Target, a sulfotransferase family protein from Cytobacillus: MTKRMPEIVAKNMMMPFYIPLFSTNFPYVLLWVPKNGCTIVNKWFMYHIGAAGDLSQLNVEMTHNYREFVLRKRSGYDVELKEELLNGEKPIVKIVRNPYRRAVSSFYHALSGDWLIKQLGSTVLEGMSFTSYLLKLKSFGESIHELDKHIAPQYTIGEEQTPIHYVRLENLQHELMDLERIAGLKASPMNEIARSSHHFSSRMKLEGDYANRVISFVYDEDLPTVNSLLNEETKALVEEIFAVDLHFYGYKLGEY

Starting binder, a nanobody (VHH) of 122 residues: QVQLQESGGGLVQAGGSLRLSCAASGTTVSISNMGWYRQAPGKERELVASILTRGYKTYADSVKGRFTISRDNAKNTVYLQMNSLKPEDTAVYYCAVSLFGRPRSGTLEVYWGQGTQVTVSS

The site combines helices, loops and a strand of the target. Binder N33, L52, S98, F100 and L108 gather around the hydrophobic target I182. In CDR2, S50 and T58 hydrogen-bond to the backbone of target I182 and A183, while R54 and Y56 meet the target loop around E89. CDR3 reaches along the target strand from H165 to R168.

Numbering is sequential along each chain, rather than by an antibody scheme, and residues belong to the binder unless marked as the target's. All structures and binding outcomes here are computed predictions, not measurements. Each round is compared with the baseline, the best design so far.

Round 1. Does T58N+R104K represent a predicted improvement in binding?

Result: No, a large predicted regression. In the baseline, T58 rests on target A183 and bonds to its backbone, while the R104 backbone bonds to target R168. Lysine retains the positive charge near target K252, but the variant cannot be placed reliably, so neither mutation can be singled out.

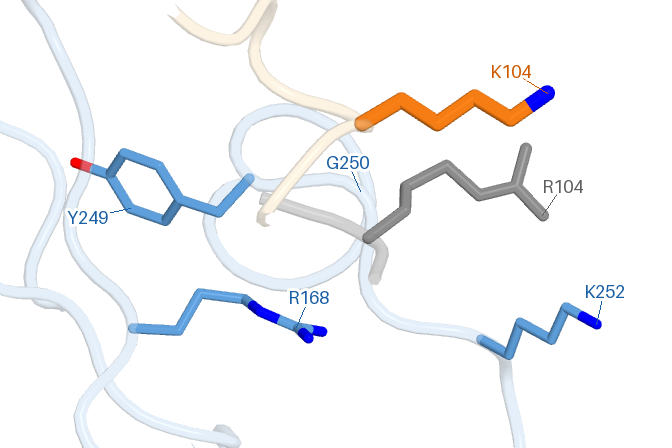
R104K is overlaid on the earlier pose near target R168, Y249 and K252, with the old side chain gray, the new one orange and target residues blue. Only one of the repeated predictions is pictured each time, with dashes for its possible hydrogen bonds; the description keeps to bonds found in a majority of the models.

Round 2. Is T58I+S105G expected to bind worse than the baseline?

Result: Yes, it is predicted to be worse. I58 still lies against target A183 but lacks the hydroxyl to bond to its backbone. Position 105 only grazes the target before and after. The lost hydrogen bond is a plausible cause, although the pose also shifts and glycine may loosen CDR3.

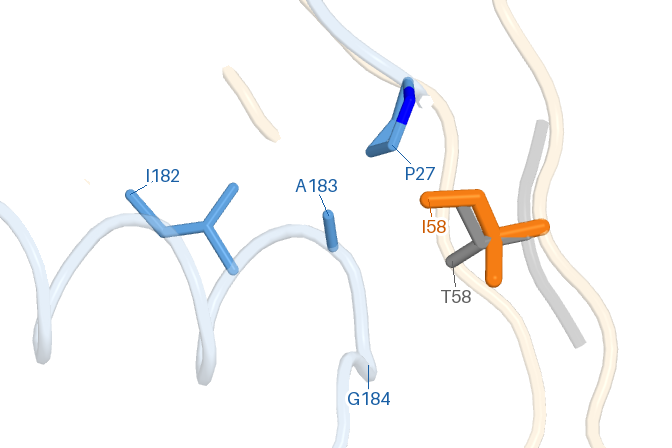
T58I is shown with target P27, I182, A183 and G184.

Round 3. Is R104V+S105D predicted to be the better binder here?

Result: No, predicted far worse. Removing a positive charge near target K252 and adding a negative one near target R168 looks attractive, yet no dependable pose emerges. The new residues may disturb the loop shape that lets the backbone at 104 bond to target R168.

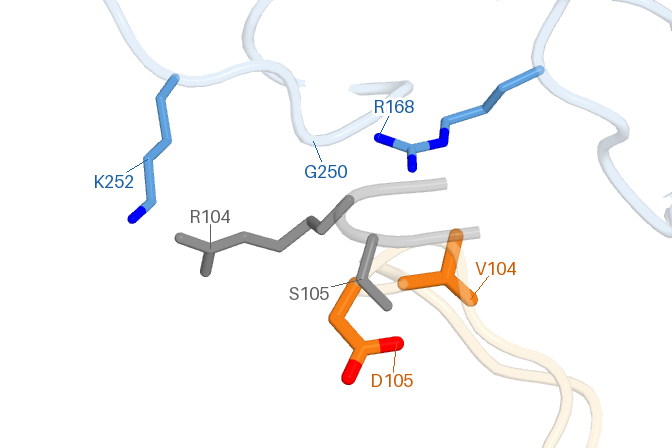
R104V+S105D is laid onto the earlier pose beside target R168, G250 and K252.

Round 4. Would the L52I+S105R version be expected to bind better than the baseline?

Result: No, it is a much poorer binder in the prediction, with no trustworthy placement. Baseline L52 fits against target Y28, P91 and I182, and isoleucine branches closer to the backbone, which could spoil that fit. Arginine at 105 could also be repelled by target R168.

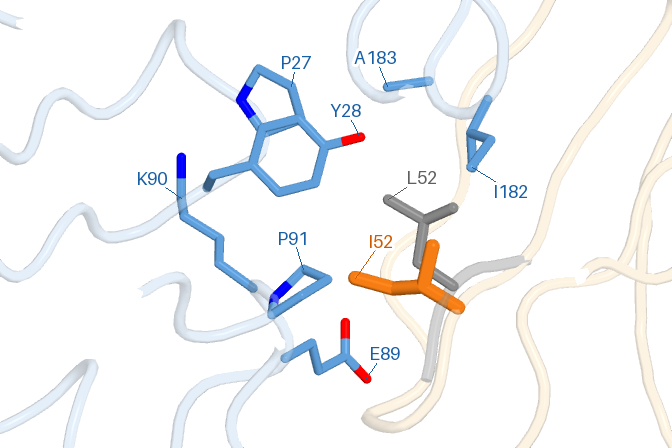
L52I is superimposed on the earlier pose among target Y28, P91 and I182.

Round 5. Judge I31N+R102G+V110T: does predicted binding drop?

Result: No, it is predicted to climb, and all three mutations enter the baseline. V110 has no steady contact, whereas the similarly sized T110 offers a hydroxyl and hydrogen-bonds to target R181. G102 brushes target Y166, replacing an arginine with no lasting contact, and position 31 has no steady partner in either form.

The pose shifts, and framework Y37 also bonds to target R181. Meanwhile L52 leaves target I182, and R54 gives up its bonds to the backbone of target E84 and L85 and settles against the like-charged target R4. The new bonds may outweigh these costs, but no single mutation can take the credit.

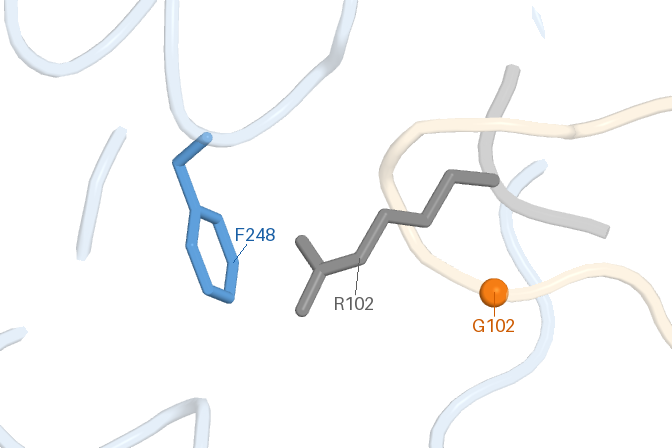
R102G is shown with target F248.

Round 6. Does R54K+Y56F improve modelled binding?

Result: No, the prediction is a large regression. F56 keeps the tyrosine's contacts with target P27, E89 and K90. K54 still touches target E89, but loses the bond to the backbone of target G88 and the contact with target R4. This suggests that arginine's broad, hydrogen-bonding tip matters more than charge alone, though the missing tyrosine hydroxyl could contribute.

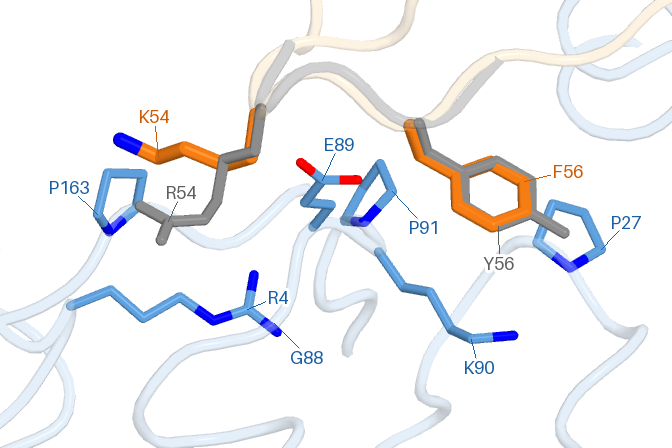
R54K+Y56F is shown against target R4, P27, G88, E89 and K90.

Round 7. Is T58I+G102R+T110I predicted to bind worse than the baseline?

Result: Yes, predicted far worse, and its position on the target is uncertain. The two isoleucines remove the hydroxyls available to target R181 and the backbone of target A183, while arginine restores bulk near target Y166. Any of these could account for the decline.

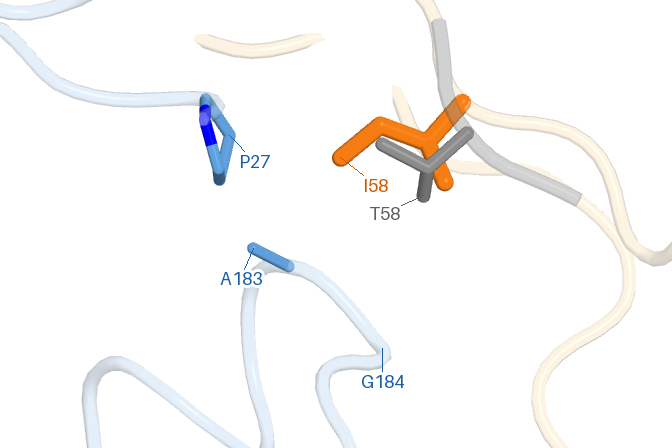
T58I appears beside target P27, A183 and G184.

Round 8. Is N33R+R54S predicted to be the better binder?

Result: No, predicted much worse, with no reliable new contacts to inspect. N33R puts a long, charged side chain where asparagine meets the hydrophobic target I182. Serine at 54 is probably too short to reach the backbone of target G88.

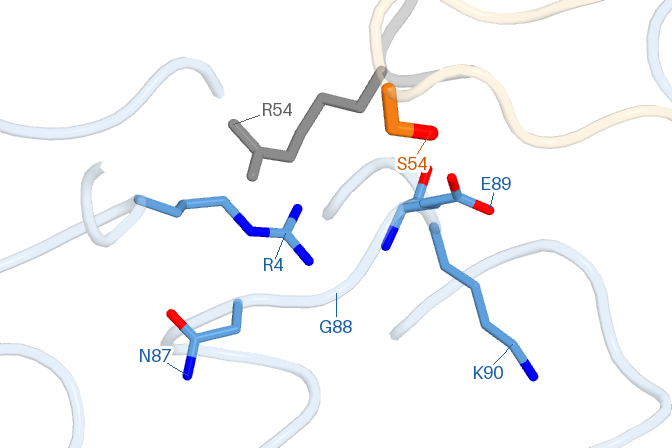
R54S is overlaid on the earlier pose near target R4, G88 and E89.

Round 9. Should the T53I+L108E version be expected to outdo the baseline?

Result: No, it is modelled as a far poorer binder and finds no convincing pose. Baseline T53 only skims target P91, but L108 lies against target H165, D178 and I182. Glutamate there would bring a negative charge beside both an acid and a hydrophobic side chain, making it the likelier culprit.

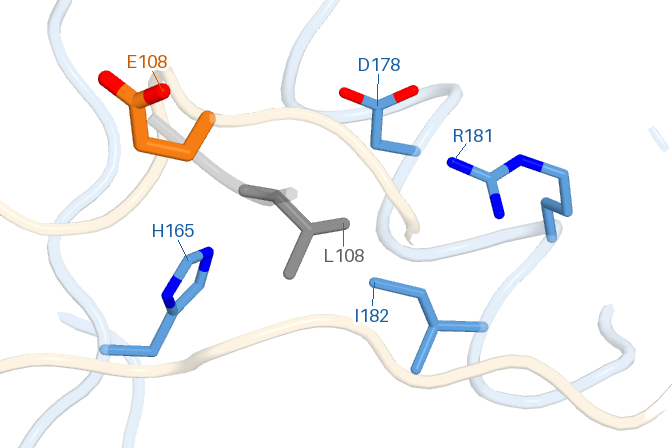
L108E is shown with target H165, D178, R181 and I182.

Round 10. Judge N33E+G101D: does computed binding drop?

Result: Yes, computed binding drops sharply, and the pose is unresolved. N33 normally touches target I182, while G101 passes close to target I164, H165 and Y166. Two acids may be costly to shield from water here, and there may be little room for a side chain at 101.

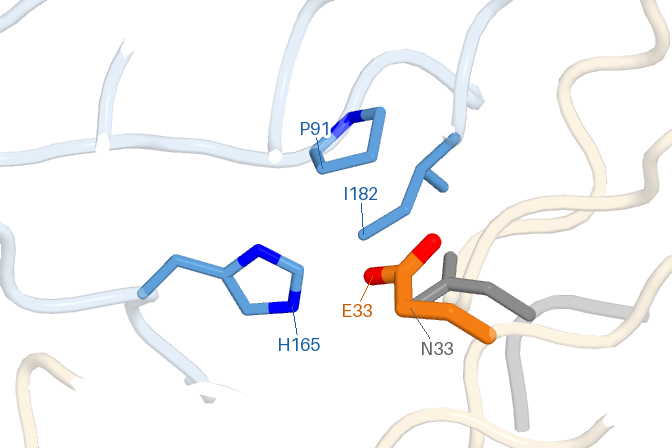
N33E is shown with target P91, H165 and I182.

Round 11. Does N31I+S105G represent a predicted improvement?

Result: No, a large predicted regression, without a dependable pose. N31 has no steady partner and S105 only grazes target R168, so the contacts do not explain this outcome. S105G also appears in round 2, but is never tested alone.

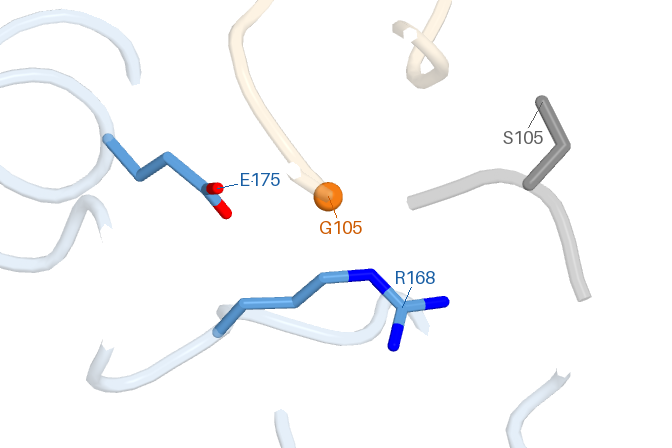
S105G is laid onto the earlier pose near target R168 and E175.

Round 12. Is T58R+F100N+S105A expected to bind worse than the baseline?

Result: Yes, it is predicted to be far worse and cannot be placed with confidence. The mutations replace the threonine bonded to target A183, the ring lying on target P91, H165 and I182, and a serine near target R168. Arginine may be too large for position 58, but the three effects cannot be separated.

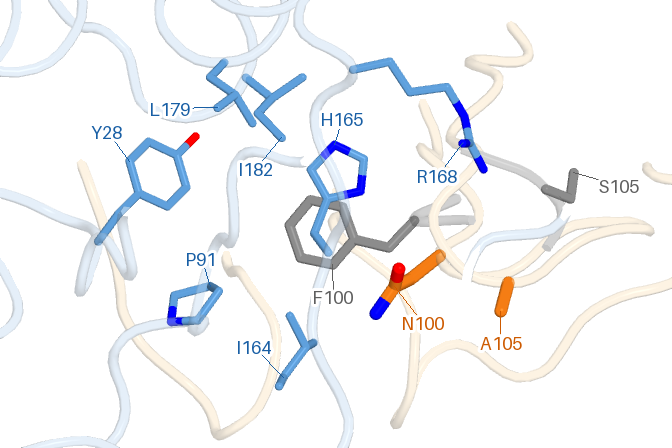
F100N+S105A is superimposed on the earlier pose with target P91, H165, R168 and I182.

Round 13. Is R54S+S98T predicted to be the better binder here?

Result: No, predicted far worse, and the new contacts are uncertain. As in round 8, shortening R54 probably forfeits its hold on target G88 and E89. S98 lightly touches target R181 and I182, where threonine's extra methyl group might also crowd the interface.

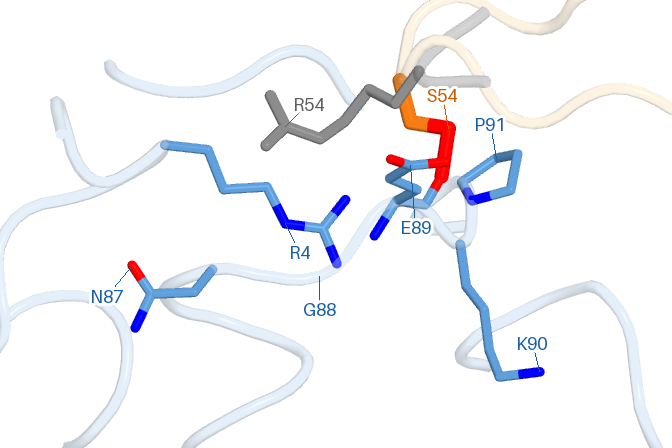
R54S appears with target R4 and the target stretch from N87 to P91.

Round 14. Is the T58V+F100L+T110V version a better predicted binder than the baseline?

Result: No, it is a much poorer one in the prediction, with no settled pose. Valine mimics threonine's shape but cannot supply its hydroxyl, so the bonds to target A183 and R181 are probably lost. That would fit round 7, although F100L also alters the packing around target I182.

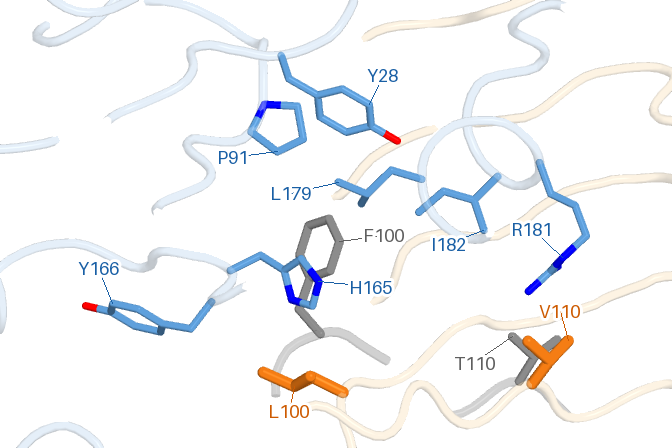
F100L+T110V is overlaid on the earlier pose among target P91, H165, R181 and I182.

Round 15. Judge L99I+T107G: does predicted binding drop?

Result: No, predicted binding climbs, and both mutations join the baseline. T107 has no steady contact, but G107 forms a backbone-to-backbone hydrogen bond with target Y166. Glycine's flexibility may let CDR3 approach the target strand. The R104 backbone regains its bond to target R168 and L52 returns to target I182, while P103 leaves target Y249. Position 99 has no steady contact before or after, though it could help shape the loop.

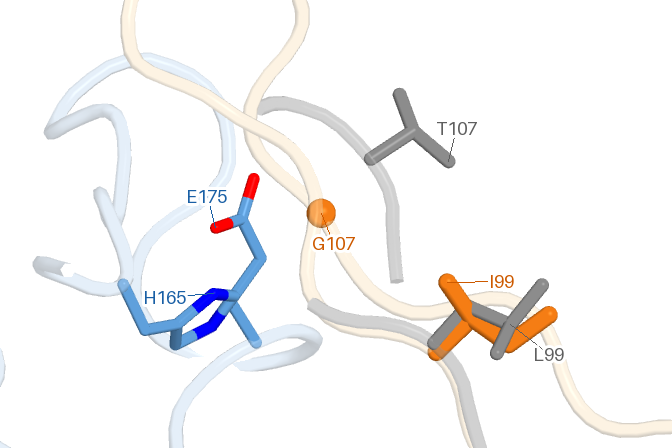
L99I+T107G is shown with target H165 and E175.

Round 16. Does N33V+F100S represent an improvement in modelled binding?

Result: Yes, a predicted improvement, and both mutations are carried forward. V33 keeps the contact with target I182, replacing a polar amide with a nonpolar surface that should suit it better. S100 gives up the ring's packing and only brushes target I164, H165 and Y166, while the G107 backbone gains a bond to target E175. The smaller residue may let CDR3 settle, or valine may offset a loss. The ring is thus dispensable alongside V33, which cautions against blaming rounds 12 and 14 on its removal alone.

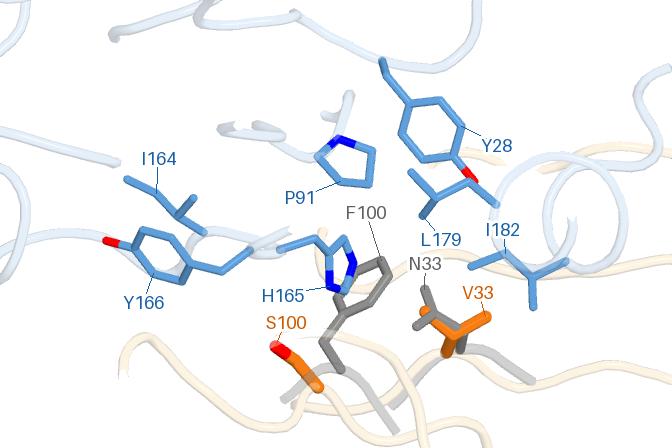
N33V+F100S is shown among target P91, I164, H165, Y166 and I182.

Round 17. Is G55M+L108I predicted to bind worse than the baseline?

Result: Yes, predicted far worse, with no reliable pose. G55 sits near target E89, between two interface residues, and methionine could distort that part of CDR2. Isoleucine at 108 remains hydrophobic, but its branching may fit target D178 and I182 less well than leucine's.

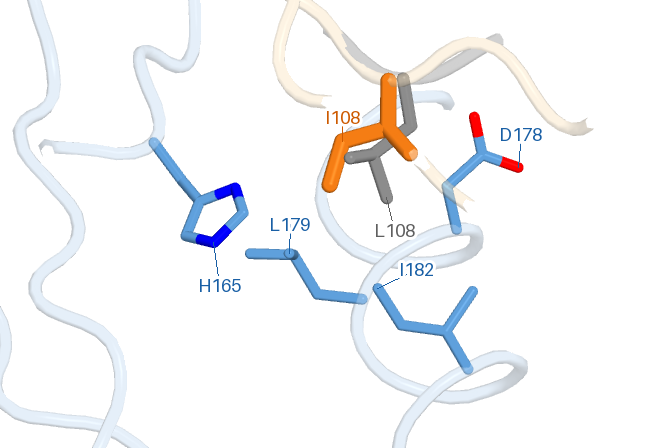
L108I is shown with target H165, D178, L179 and I182.

The best design comes from round 16 and carries I31N+N33V+L99I+F100S+R102G+T107G+V110T. It is predicted to bind far better than the starting nanobody, and its interface is modelled with confidence.

Final sequence: QVQLQESGGGLVQAGGSLRLSCAASGTTVSNSVMGWYRQAPGKERELVASILTRGYKTYADSVKGRFTISRDNAKNTVYLQMNSLKPEDTAVYYCAVSISGGPRSGGLETYWGQGTQVTVSS

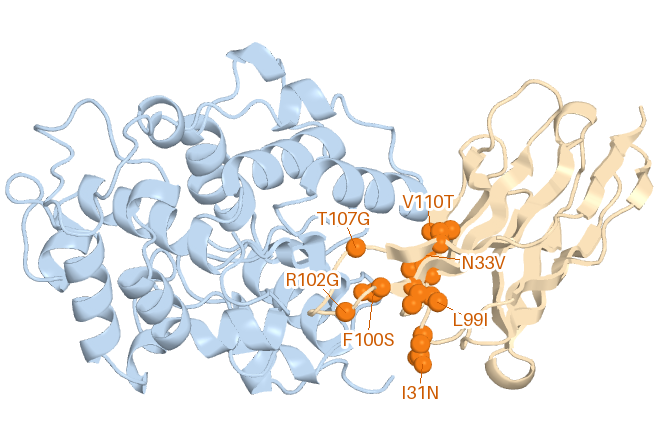
The whole final complex shows the target in pale blue and the binder in pale orange, with side chains that differ from the start as orange spheres.

For this target, the predictions favor nonpolar packing around target I182, supplied by V33, L52 and L108, with hydrogen bonds around it. Small hydroxyl-bearing residues at 50 and 58 reach the backbone of target I182 and A183, while Y37 and T110 engage target R181. The target loop around E89 is met by arginine at 54 and an aromatic ring at 56.

Along the target strand, the predictions favor a CDR3 that binds largely through its backbone. Residues 103 to 105 bond to target R168, P103 rests on target Y166 and F248, and glycine at 107 bonds to target Y166 and E175. Small residues at 100 to 102 are compatible with this arrangement.

Because every round combines mutations, the cautions are inferences. The predictions favor keeping the hydroxyls at 58 and 110 and the arginine at 54, and avoiding charge at 33, 101 and 108. They also argue for leaving G55, R104 and S105 alone, and against assuming that isoleucine can stand in for leucine at 52 or 108.